# Substitutions in a minibinder against the CS1 type fimbrial major subunit

The target is the CS1 type fimbrial major subunit.

Target sequence: MKVKVLAAMALMGGMAFNAYAVDQDITVTASIDPMMTLMMEDGSNLPSAIEMKYLADMNKLAPKIINTRVHTNDVEKDLNIKLYNAAQLTHTLTPANTIPLTVKFDGKALTTANTTFTATSLFSTAKGAGASRSIPLEISSGNVTPAAGFYTGLVRLAVVQAP

Starting binder sequence: EIDYPILAFIGGDEGDFKVAYSYNNGIAELSLKVKDKNGSEYIFSKGEVPVEEEKKVIEEMIEEVEKEVPDEEKKEIVKNILKNLLKELEKQ

All structures and effects on binding described here are computational predictions, not measurements.

## 1. L7S and A8I

With L7S and A8I, predicted binding stays about level with the starting design, which serves as the reference. In the binder's first strand, L7 pairs its backbone with target S48 and I50 and rests against A49, whereas serine only grazes the target. Binder I8 keeps alanine's contact with target I50 and reaches I139 and V155, but gives up M52 and the backbone bond to G153. The binder shifts, and the new hydrophobic contacts may offset the lost pairing. Neither substitution is kept.

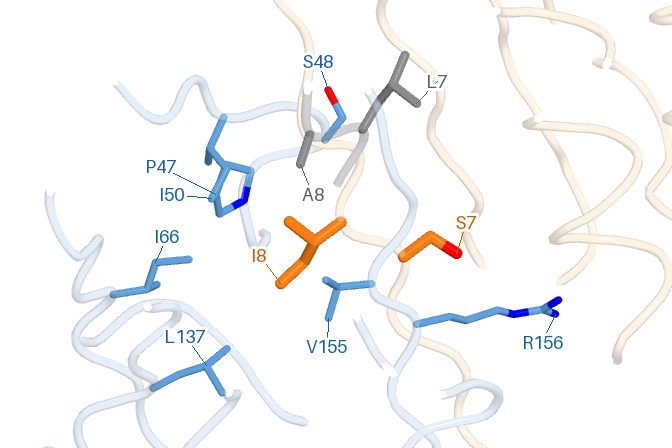
L7S and A8I near target S48, I50 and V155, with the old binder overlaid on the new pose; old side chains are gray, new ones orange and target residues blue. Here and below, any dashes link polar atoms that lie close in one sampled model; a bond that most other predictions lack is treated as absent in the text.

## 2. D3E and E48W

Against the target, D3E with E48W makes for a better predicted binder. Binder E3 retains aspartate's salt bridge to target R156 and its packing against Y84, though not the hydrogen bond to Y84. It also lies against R156, plausibly because it is longer. Binder W48 brushes target L11, where glutamate had no consistent contact. The pose adjusts, bringing binder Y4 against target T37 and binder L7 against target L154. The two contributions cannot be separated, and this variant becomes the reference.

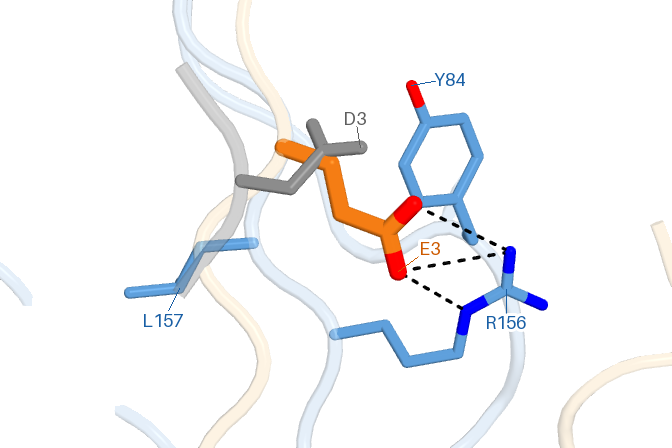
D3E beside target Y84, R156 and L157, with the old binder overlaid on the new pose.

## 3. F9D and W48E

The F9D and W48E variant is predicted to bind far worse than the reference. Binder F9 pairs its backbone with target I50 and M52 and contacts E51 and T152, but the variant cannot be placed reliably. Since W48E merely restores the starting residue, F9D is the likelier cause: aspartate suits strands poorly and would put a negative charge near target E51. The reference stands.

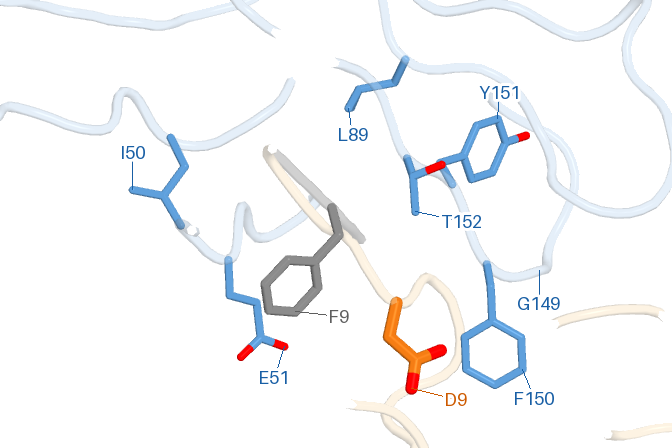
F9D near target I50, E51 and T152, with the variant overlaid on the earlier pose.

## 4. E1S and L89I

E1S with L89I is expected to be highly detrimental to binding relative to the reference. Binder E1 hydrogen-bonds to target Y84 and lies against A158 and V160, while L89, in the binder's second helix, meets target L154 and R156. No dependable complex emerges. Serine may be too short, or β-branched isoleucine may fit the helix poorly. Both are discarded.

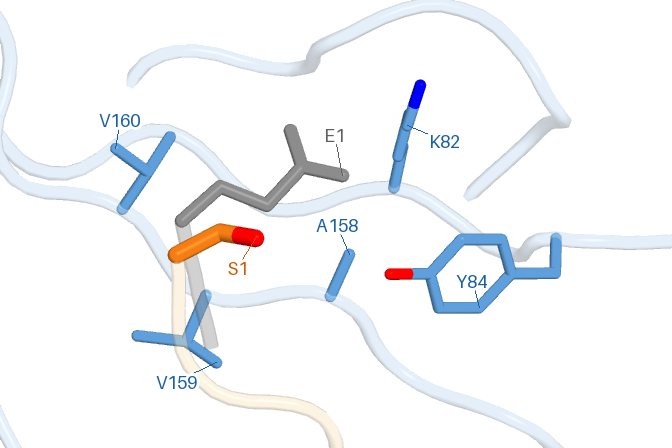
E1S beside target Y84, A158 and V160.

## 5. F9H and N80H

For the F9H and N80H variant, predicted affinity falls sharply. In the reference, binder F9 sits between target I50, E51 and T152, and binder N80 hydrogen-bonds to the backbone of target T92. Histidine is more polar than phenylalanine and bulkier than asparagine, so either site could suffer. With the variant's placement uncertain, the cause is unresolved, and the reference is retained.

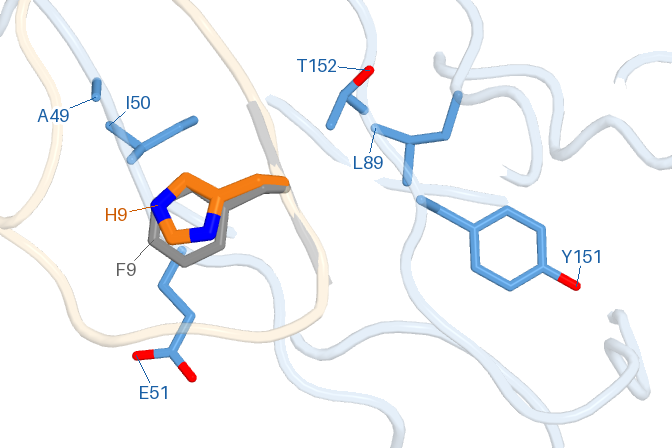
F9H among target I50, E51 and T152.

## 6. E64R and I77E

Relative to the reference, E64R and I77E make the modelled interaction weaker. Binder E64 has no consistent target contact, whereas I77 nestles against target T92, L93 and F150. The variant has no reliable pose, but placing a carboxylate on this largely hydrophobic patch is a plausible cost. Neither change is carried forward.

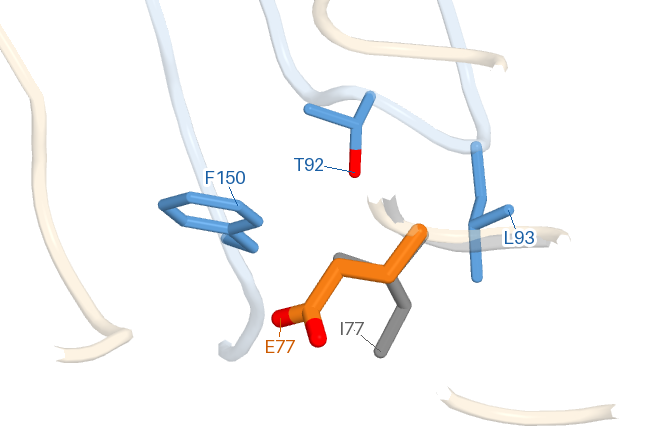
I77E beside target T92, L93 and F150.

## 7. S45L and I81V

With S45L and I81V, predicted binding drops steeply. Binder S45 makes no lasting contact with the target, while I81 presses against target T92 and T152. Valine may be too short to fill that space, although an effect of leucine on the binder's own fold is also possible. No trustworthy complex is available to decide, and the pair is dropped.

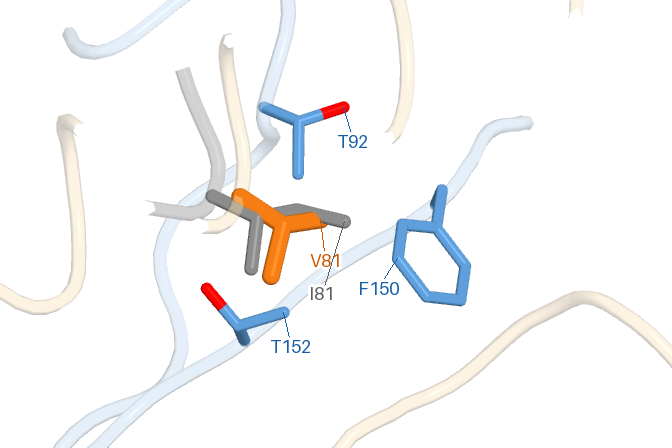
I81V beside target T92, F150 and T152.

## 8. G12I and L85W

G12I with L85W makes for a much worse predicted binder. G12, in a binder loop, only skims target E51 and F150, and binder L85 rests on target L154. Both substitutions add bulk, and the variant finds no convincing position. Crowding or the loss of glycine's flexibility may be responsible. The reference is unchanged.

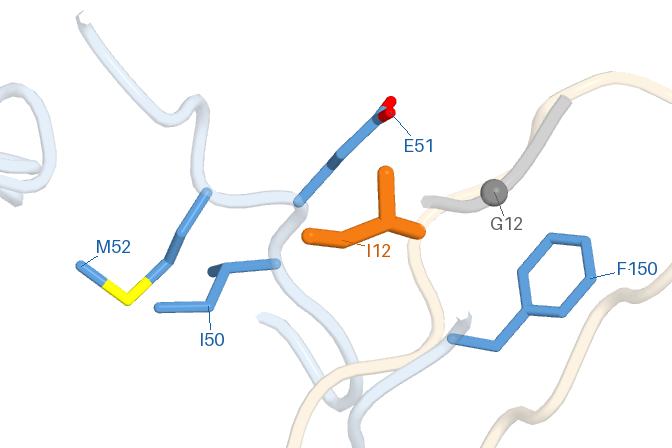
G12I near target E51, M52 and F150, with the variant overlaid on the earlier pose.

## 9. F9N and I10V

The F9N and I10V variant is predicted to bind far better. Binder N9 preserves the backbone pairing with target I50 and M52, adds a hydrogen bond to the I50 backbone and contacts F150. Binder V10 stays paired with target Y151 and packed against M52 and L89, exchanging L61 for K53. In the binder's second strand, A20 and Y21 now engage target S48, the latter through backbone pairing.

A neutral amide may suit the target's strand edge, while valine preserves hydrophobic packing, but neither is tested alone. This variant becomes the reference.

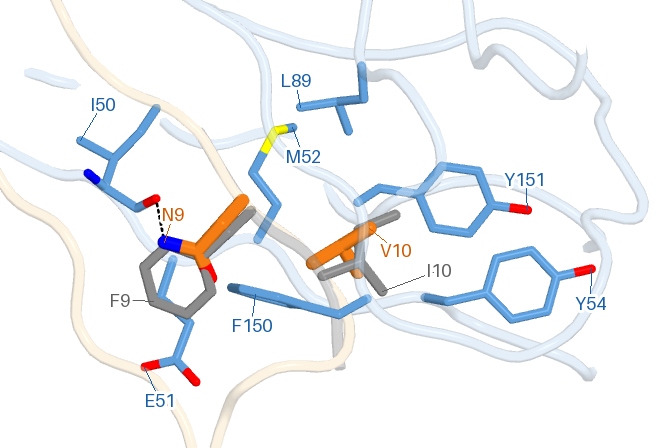
F9N and I10V among target I50, M52, L89, F150 and Y151.

## 10. D13Y and V49M

D13Y with V49M is expected to be strongly detrimental to binding. Binder Y13 reaches target G149 and F150, which aspartate did not, while binder position 49 still has no consistent contact. However, the pose changes: binder I2 now pairs with target L157, and binder E1 leaves target A158 and V160. This suggests a slip in strand register that outweighs the added packing. The variant is set aside.

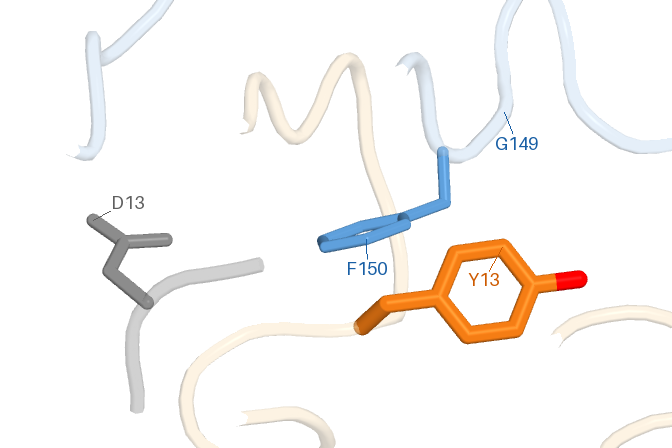
D13Y beside target G149 and F150, with the old binder overlaid on the new pose.

## 11. D13K and G47D

For the D13K and G47D variant, computed affinity falls far below that of the reference. Binder K13 finds no stable partner. Binder G47 pairs its backbone with target A10, whereas aspartate only brushes target V3. The binder moves, separating its Y4 from packing with target L157 and its A8 from target I50. That loosening of the first strand may explain the loss, and neither substitution is kept.

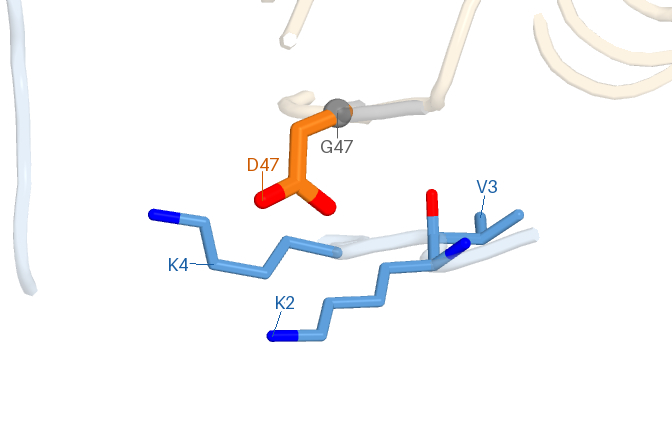
G47D near target K2, V3 and K4, with the old binder overlaid on the new pose.

## 12. L7N and I81L

Relative to the reference, L7N and I81L make the predicted interaction much weaker. Binder L7 pairs with target I50 and touches L154, and binder I81 fits against target T92, F150 and T152. The variant cannot be positioned with confidence and is discarded. Position 7 tolerates serine in variant 1, while both replacements of I81 accompany large losses, so isoleucine's shape may matter there.

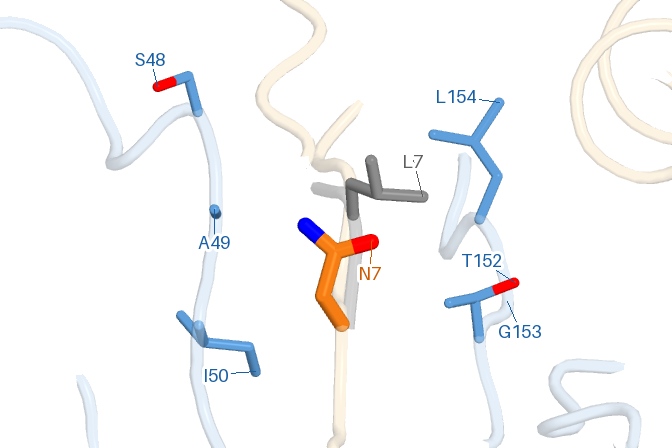
L7N near target S48, I50 and L154, with the variant overlaid on the earlier pose.

## 13. I2L and K46V

With I2L and K46V, modelled binding goes down sharply. Binder L2 keeps the backbone pairing with target V159 and adds contact with T37, while binder V46 loses most of lysine's contact with target A8. Binder A20 and Y21 also release target S48, and losing this second-strand attachment may outweigh the local gain. The reference stands.

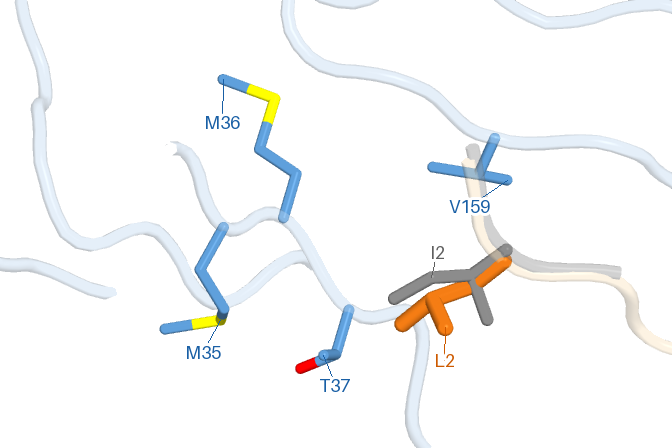
I2L beside target M35, T37 and V159.

## 14. E3L and I77V

Against the target, E3L with I77V makes for a better predicted binder. Binder L3 gives up the salt bridge to target R156 and lies against Y84 and A158, suggesting that hydrophobic packing can replace charge pairing here. Binder V77 keeps target L93 and trades T92 for F150. Elsewhere, binder K18 gains a salt bridge to target E51, while binder E1 loses target Y84. Credit belongs to the pair, and this variant becomes the reference.

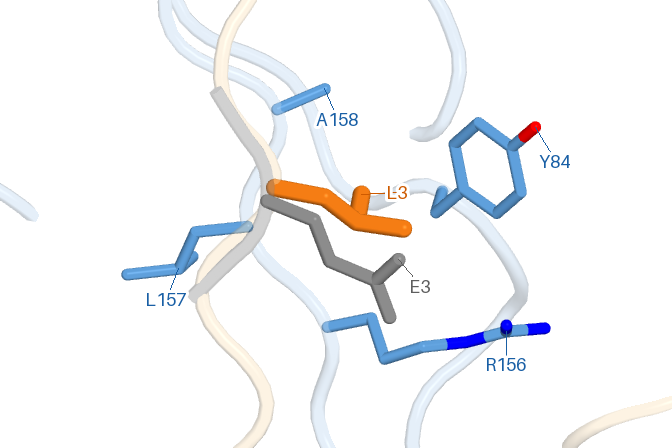
E3L beside target Y84, R156 and A158.

## 15. A8S and K18R

The A8S and K18R variant is predicted to bind far worse. Binder A8 touches target I50 and pairs with G153, and binder K18 forms the salt bridge to target E51. Arginine conserves the charge, so a serine hydroxyl in hydrophobic surroundings is the more obvious suspect, consistent with the tolerance of isoleucine in variant 1. No reliable pose is available to confirm this, and both are dropped.

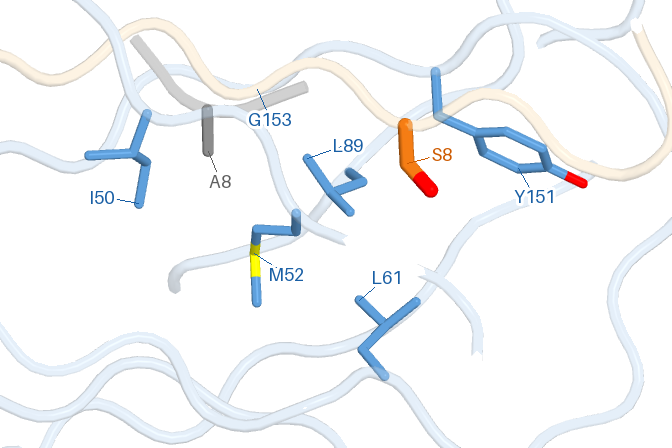
A8S near target I50, M52 and G153, with the variant overlaid on the earlier pose.

## 16. Y4V and E41Q

Y4V with E41Q is expected to be severely detrimental to binding. Binder Y4 fits among target T37, L38, L46 and V159, hydrogen-bonds to the L38 backbone and pairs with L157. Valine instead contacts target I50 and pairs with V155, suggesting that the strand slides without its aromatic anchor. Binder position 41 has no consistent contact in either form. The reference is retained.

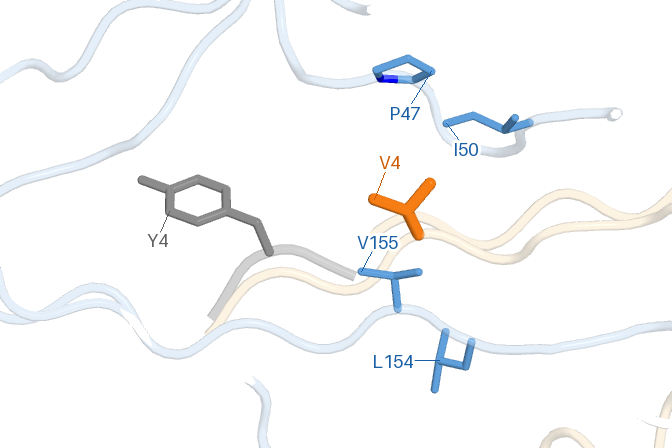
Y4V near target P47, I50 and V155, with the old binder overlaid on the new pose.

## The highest-ranked design and what the predictions favor

Variant 14 ranks highest and is predicted to bind far better than the starting design, from which it differs by D3L, F9N, I10V, E48W and I77V.

Final binder sequence: EILYPILANVGGDEGDFKVAYSYNNGIAELSLKVKDKNGSEYIFSKGWVPVEEEKKVIEEMIEEVEKEVPDEEKKEVVKNILKNLLKELEKQ

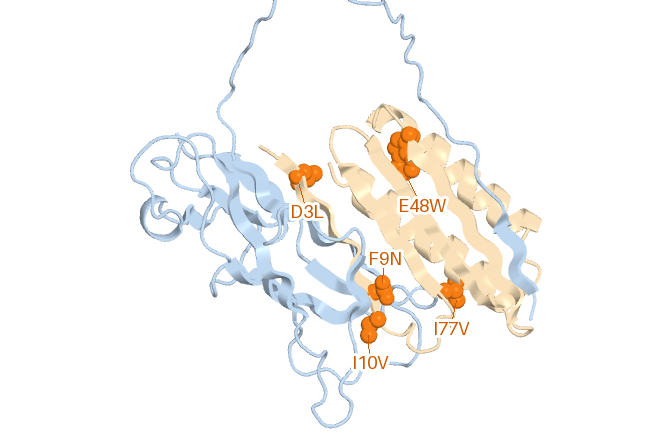
The final complex, with the target pale blue, the binder pale orange and side chains that differ from the start as orange spheres.

The predictions favor a first binder strand that pairs in register with target Y151 to V159 on one side and I50 and M52 on the other. Because substitutions come in pairs, individual preferences are inferences. Along that strand, they point to a hydrophobic residue at position 3, tyrosine at 4, nonpolar side chains at 8 and 10, and asparagine at 9.

The binder's second strand adds support, with Y21 pairing to target S48 and K18 meeting target E51. Its second helix covers target L93, F150, T152 and L154 with aliphatic side chains: valine or isoleucine at 77, isoleucine at 81, and leucine at 85 and 89.

The predictions disfavor negative charge at binder positions 9 and 77, a polar residue at 8, a small one at 4, added bulk at 12 or 85, and peripheral contacts gained at the expense of strand pairing.